Interviewer: What is the target, and where does the binder sit?

Designer: It is a molybdenum cofactor biosynthesis protein F N-terminal domain-containing protein from Eurotiomycetes, possibly just one domain. A 78-residue minibinder lies across its strands and loops. All structures and binding effects here are computed predictions, not experimental measurements.

Interviewer: The target sequence is: MSFNPSLDVPVLDHPPDKVGGPESTGLVGYTFFYTYPTGLSYKISFDEKTAYFTLPPGALAVDGRSFLGVPYRCRELRPDLFLAHWMVPGRQGHVALVFDLANNRVDCAALMPGLFEPFGRTSLSKIWRNGENAIQITEGQK

The binder starts as: MSEEEKKRLKKVVQKRKEKAKKNIEKDPFLTEEDKKFYKKLADNLADKMEYLIENDPEFEITEKEIKLYLQNVKLLFQ

The two are predicted to dock like this:
């Protein structure tokens, strides 16, 4: 039995061309692994329109199934530094993540359902590019 | 994983799912629509865990991880 709900999440009130700056496709093809201090581990993948969460993120490469897809928006703040954001299903939350690929880091500012407000930083423990077998890349690694 | 261990972990999944749904129902900060959605999400996550436990020989999950993910369904999109 397999589950992959896709949710229609409202587009923001201000289209990107009215609130400044071009959007980016720079995260397309990446999959990131990260664990917050809560102990929850995440595997997130991006295509052109959708962020996909695969949970639990264990050895699911063979299965390949995402748990949930949500529409996202993204901006390149500078090379290898991306802001991605989406609404959390249920309309009581918003997540903004900053992916800093040069430092293997992700920062989170979010409002989650139940008025939980994460504001934290953690490491990207693995980065896959264009599918599987990408290795975590750190500054200075060739 | 032995069939005995699979059965044990599936019981843990069901126990934690039901506890999560009770906690969602009692949450004073969720709307009724959100409660319905997150209870359904707990059911679906539990189904996925049971599917992987039964059918993916490389899937490993501990009791602690089962508890963690099911008790925190509201945080799954972070």

What does changing binder leucine 75 to phenylalanine do?

Designer: Leu75, in helix 3, touches target Leu40 and Phe116, and its backbone hydrogen-bonds to target Tyr42. Predicted affinity is about the same, so leucine stays. The ring keeps the latter two partners but loses Leu40, suggesting extra bulk adds little.

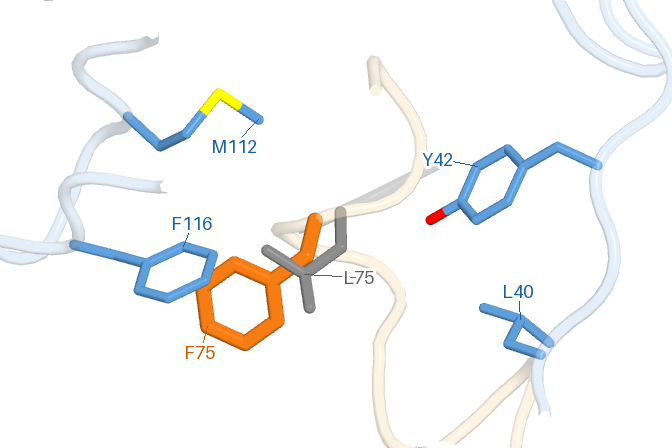
Leucine 75 to phenylalanine, old side chain gray and new orange, with target Leu40, Tyr42 and Phe116 in blue. Each close-up shows one of several predicted models, with close polar atoms joined by dashes; the text counts only contacts that most of the models share.

Interviewer: And tyrosine 51 to glutamate?

Designer: Tyr51, in helix 2, rests against target Arg65. The predicted effect is neutral, and tyrosine stays. Despite its complementary charge, glutamate finds no steady partner, so this contact seems dispensable.

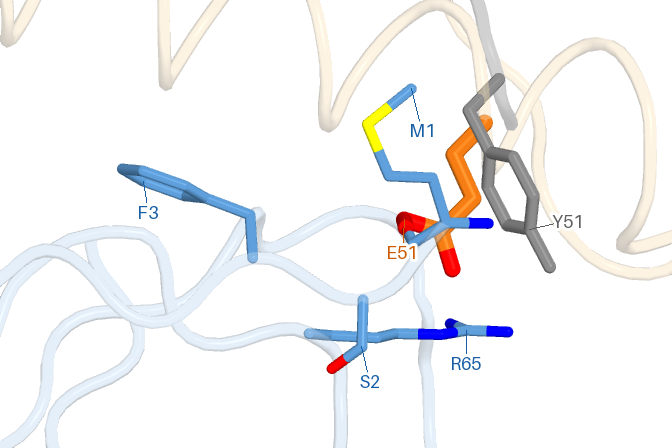
Tyrosine 51 to glutamate, with target Phe3 and Arg65.

Interviewer: Leucine 45 to phenylalanine, with asparagine 72 to arginine?

Designer: Leu45 in helix 2 touches target Phe67, and Asn72 in helix 3 touches target Leu40. Predicted affinity is lower, and the variant cannot be placed confidently. Either larger residue might crowd the interface.

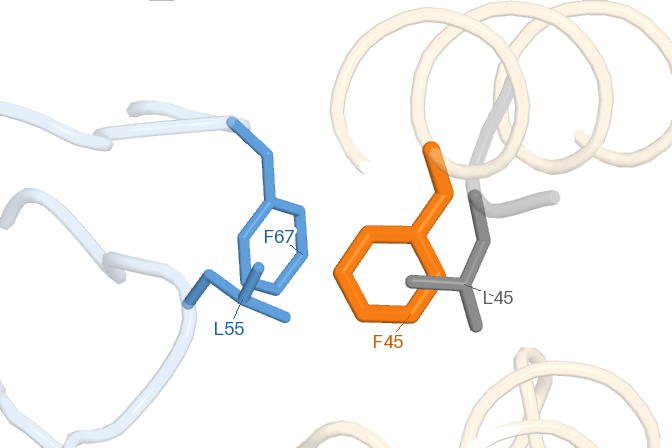
Leucine 45 to phenylalanine, with target Leu55 and Phe67.

Interviewer: What about lysine 48 to histidine?

Designer: Lys48, in helix 2, only grazes the target around Leu55 and Phe67. The modelled interface improves, and this becomes the working design. Histidine meets target Thr54, Leu55, Arg65, Ser66 and Phe67, and hydrogen-bonds to Leu55's backbone. A compact polar ring probably settles here better than a flexible charged chain.

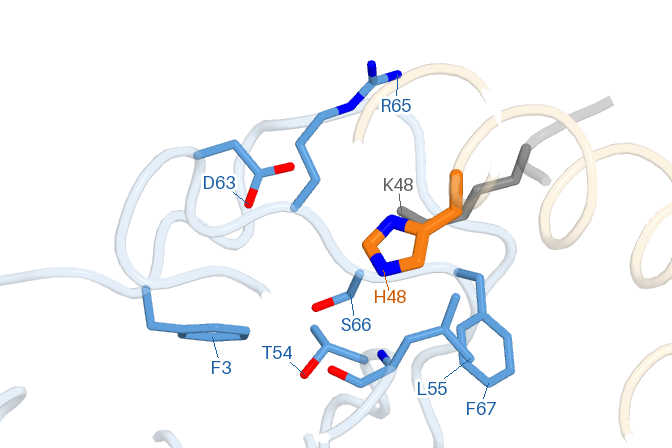
Lysine 48 to histidine, with target Thr54, Leu55, Arg65, Ser66 and Phe67.

Interviewer: Phenylalanine 37 to tryptophan, with phenylalanine 77 to proline?

Designer: Phe37 in helix 2 touches target Leu12, Leu68 and Pro89. Phe77, in the tail, meets a hydrophobic patch including target Phe53, Leu68 and Met112. Predicted affinity is higher, and both substitutions carry forward. Tryptophan reaches target Leu7 and Val9 and hydrogen-bonds to the backbone of target Asp8, plausibly through its ring NH. Proline touches less but keeps a backbone hydrogen bond to target Trp86 and may stiffen the tail. Neither can be credited alone.

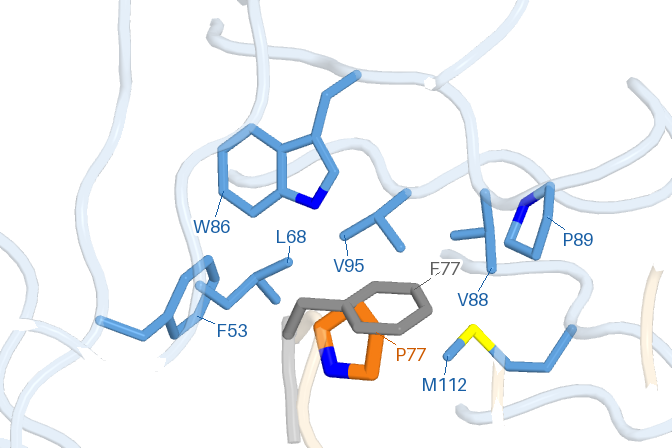
Phenylalanine 77 to proline, with target Leu68, Trp86 and Met112.

Interviewer: How does leucine 76 to glutamine fare?

Designer: Leu76, in the tail, lies against target Phe67. The predicted effect is negative. Glutamine makes no lasting contact, and binder Leu75 loses its hydrogen bond. A polar amide probably suits this greasy patch poorly.

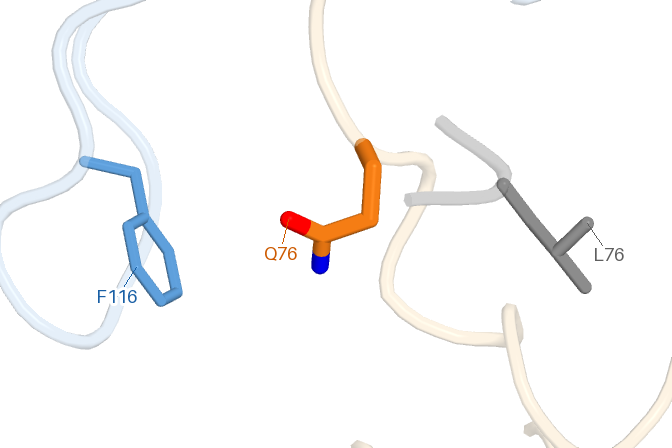
Leucine 76 to glutamine, with target Phe116 and the old binder overlaid on the new pose.

Interviewer: Phenylalanine 29 to tyrosine, with leucine 41 to lysine?

Designer: Loop residue Phe29 touches target Gly114 and Leu115, while Leu41 in helix 2 meets target Leu7, Phe67 and Leu68. Predicted affinity is far lower. Tyrosine retains Gly114, but lysine merely brushes Leu68. Charge in a hydrophobic patch is a likely cause, though not isolated here.

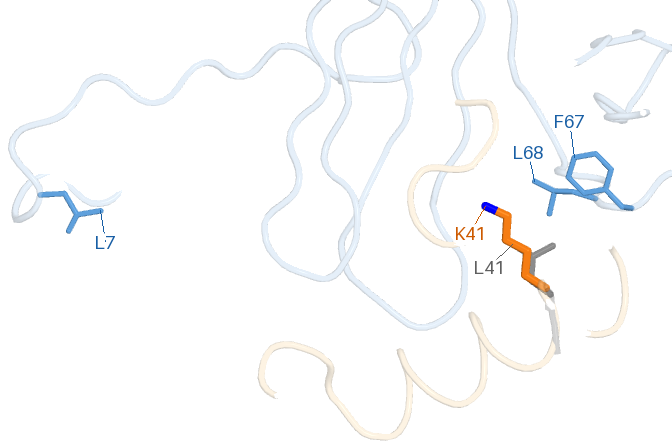
Leucine 41 to lysine, with target Leu7, Phe67 and Leu68.

Interviewer: And leucine 41 to phenylalanine?

Designer: Starting from those same leucine contacts, the modelled interface deteriorates. The ring keeps the partners, but binder Asn44 loses target Phe67 and binder Asp34 loses target Pro113. Shape apparently matters alongside hydrophobicity.

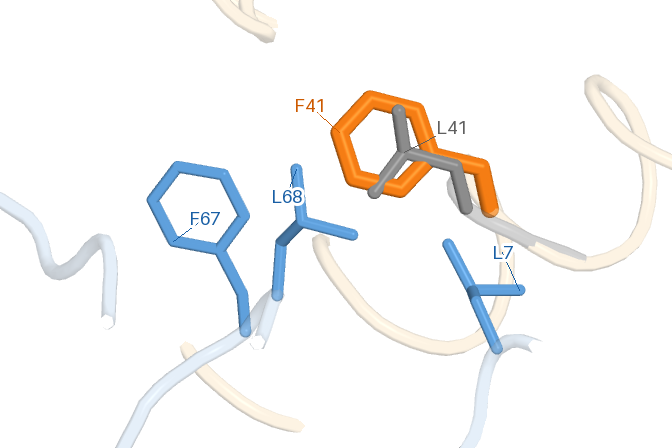
Leucine 41 to phenylalanine, with target Leu7, Phe67 and Leu68.

Interviewer: What about methionine 49 to arginine?

Designer: Met49, in helix 2, contacts target Leu55. The predicted effect is strongly negative, leaving no reliable binding geometry. That nonpolar surface probably cannot accommodate a charged group.

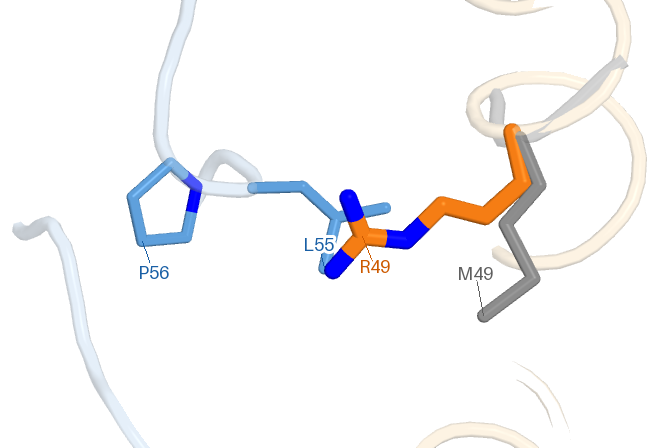
Methionine 49 to arginine, overlaid on the earlier pose, with target Leu55 and Pro56.

Interviewer: Leucine 45 to threonine, with leucine 76 to valine?

Designer: Both leucines touch target Phe67, and Leu45 now also meets target Leu55. Predicted affinity is lower. Valine keeps Phe67 and adds target Tyr42, while threonine scarcely reaches Phe67. Lost hydrophobic coverage may explain it, but either substitution could contribute.

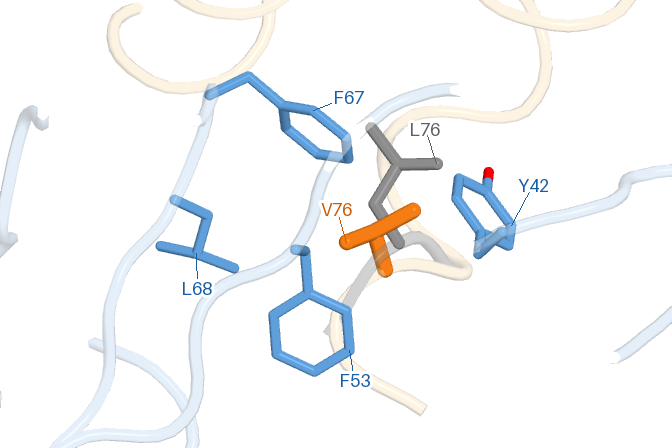
Leucine 76 to valine, with target Tyr42 and Phe67.

Interviewer: And leucine 45 to valine?

Designer: Leu45 bridges target Leu55 and Phe67. Predicted affinity is essentially unchanged, so the working design keeps leucine. Valine holds only Phe67, suggesting a smaller nonpolar contact suffices.

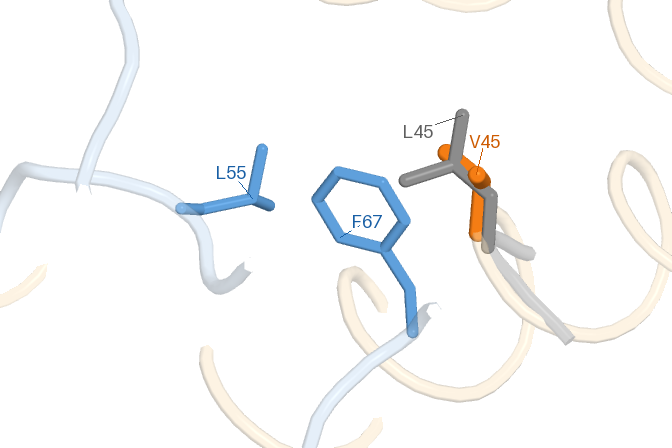
Leucine 45 to valine, with target Leu55 and Phe67.

Interviewer: Asparagine 44 to isoleucine, leucine 45 to tyrosine and histidine 48 to phenylalanine?

Designer: All three original residues touch target Phe67, with Asn44 also meeting target Pro5 and the others target Leu55. The modelled interface deteriorates sharply. Crowding is plausible, but without a trustworthy pose, contacts cannot explain it.

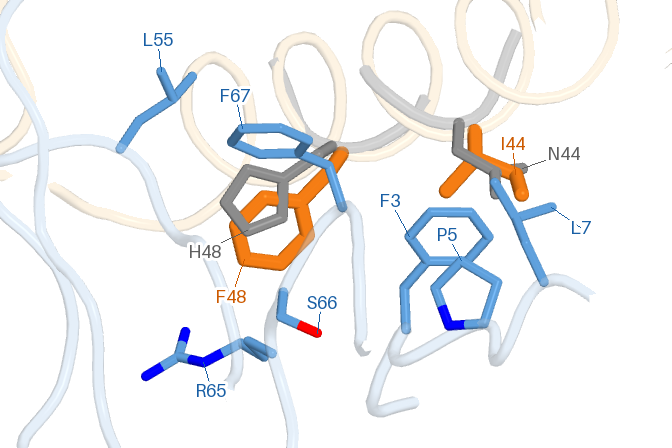
Histidine 48 to phenylalanine and asparagine 44 to isoleucine, overlaid on the earlier pose, with target Pro5, Leu55 and Phe67.

Interviewer: What does aspartate 34 to serine do?

Designer: Asp34, early in helix 2, touches target Pro113. Predicted affinity is much lower, and the binder's placement becomes uncertain. That contact hardly explains so large a loss; aspartate might help stabilize the start of the helix.

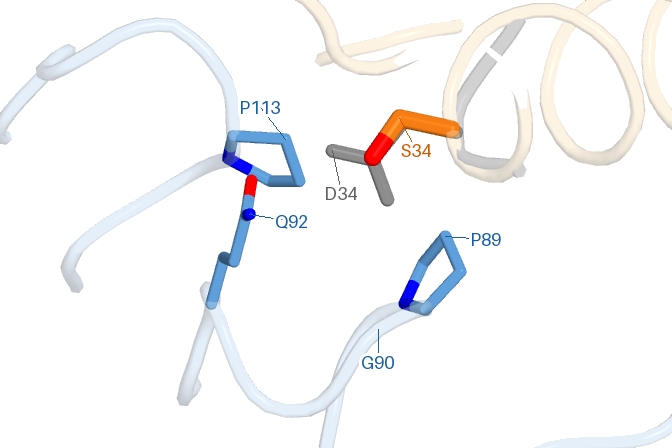
Aspartate 34 to serine, overlaid on the earlier pose, with target Gln92 and Pro113.

Interviewer: Phenylalanine 29 to histidine, with leucine 41 to glutamate?

Designer: Phe29 borders target Gly114 and Leu115, and Leu41 sits among target Leu7, Phe67 and Leu68. The predicted effect is strongly negative. Histidine keeps Gly114, while glutamate only skims Phe67 and Leu68. Position 41 seems to reject either charge, although both charged variants also alter position 29.

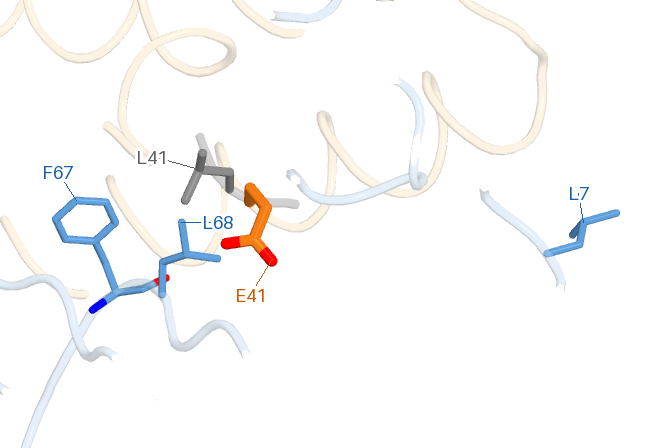
Leucine 41 to glutamate, with target Leu7, Phe67 and Leu68.

Interviewer: Leucine 45 to serine, with aspartate 47 to methionine?

Designer: Leu45 contacts target Leu55 and Phe67, whereas Asp47, on the same helix, has no steady target partner. The modelled interface deteriorates. Methionine finds none either, and serine hardly reaches Phe67. As with threonine, a small polar residue may leave that ring poorly covered, though methionine's role is unresolved.

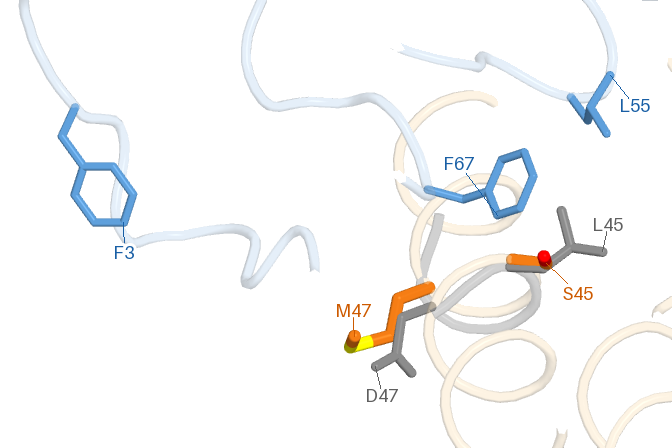
Leucine 45 to serine and aspartate 47 to methionine, with target Phe3, Leu55 and Phe67.

Interviewer: Histidine 48 to glutamine, with glutamine 78 to leucine?

Designer: His48 touches target Phe3, Leu55 and Arg65 through Phe67. Terminal Gln78 meets target Tyr36, Tyr42, Cys108 and Pro118. Predicted affinity is lower. Gln48 hydrogen-bonds to the target backbone but covers less surface. Leu78 trades Tyr42 and Cys108 for target Val95 and Met112, and binder Leu75 loses its hydrogen bond. Losing the ring or shifting the tail could be responsible.

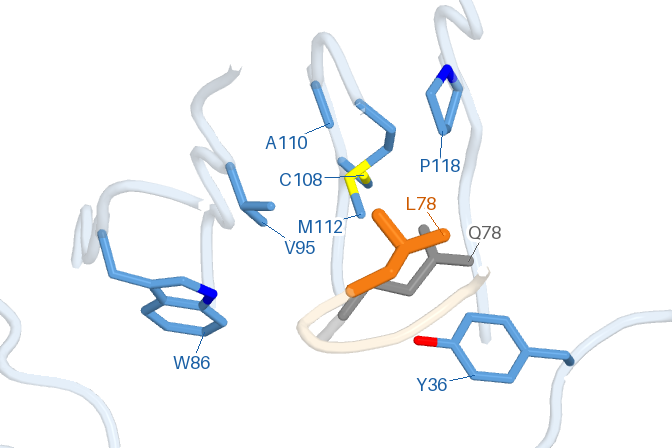
Glutamine 78 to leucine, with target Tyr36, Val95, Met112 and Pro118.

Interviewer: Tyrosine 38 to valine, glutamate 58 to isoleucine and glutamine 78 to phenylalanine?

Designer: Tyr38 in helix 2 touches target Pro113, loop residue Glu58 grazes target Pro57, and Gln78 sits as just described. The predicted effect is positive, and all three join the working design. Valine has no steady contact, isoleucine lies against target Gly58 and Ala59, and phenylalanine gains target Pro37, Met112 and Phe116. Broader nonpolar contact probably helps, though the individual contributions are unknown.

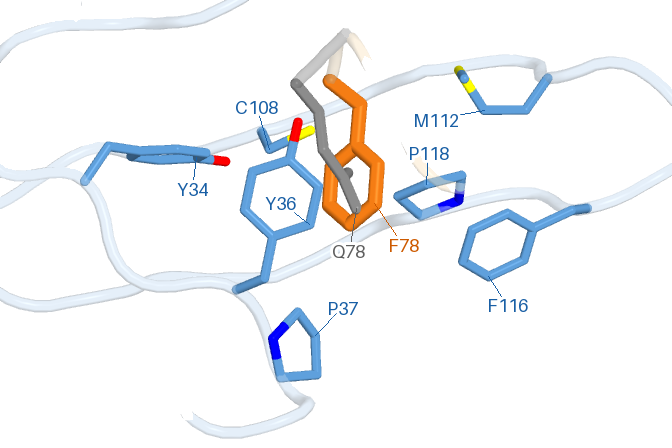
Glutamine 78 to phenylalanine, with target Tyr36, Pro37, Met112 and Phe116.

Interviewer: Which design is best overall?

Designer: That variant, whose predicted affinity is far higher than at the start, with a confidently modelled interface. It carries Trp37, Val38, His48, Ile58, Pro77 and Phe78: MSEEEKKRLKKVVQKRKEKAKKNIEKDPFLTEEDKKWVKKLADNLADHMEYLIENDPIFEITEKEIKLYLQNVKLLPF

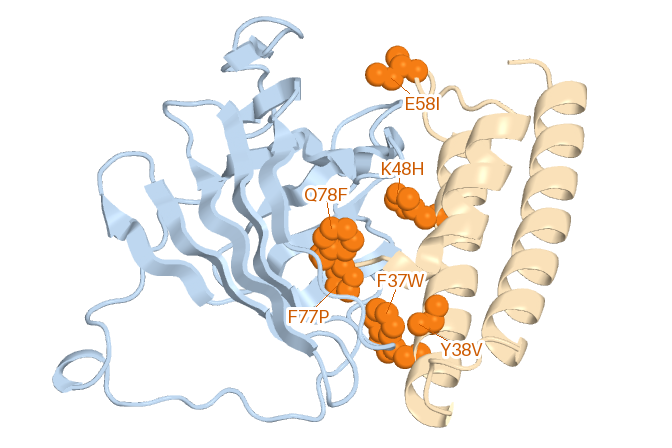
The final complex, target pale blue and binder pale orange, with changed side chains as orange spheres.

Interviewer: So what does this target want from a binder?

Designer: The predictions favor a nonpolar helix face against target Leu55, Phe67 and Leu68: leucine at binder position 41, leucine or valine at 45, and methionine at 49, with histidine at 48 alongside. They also favor keeping binder Asp34 and Leu76. Tryptophan at 37 with proline at 77 is favored as a pair, and valine at 38, isoleucine at 58 and phenylalanine at 78 as a group, with the tail's backbone hydrogen-bonding to target Tyr36 and Trp86. They argue against charge at 41 or 49, aromatic bulk at 41 or 45, and polar residues at 45 or 76, though several of those warnings rest on combined substitutions.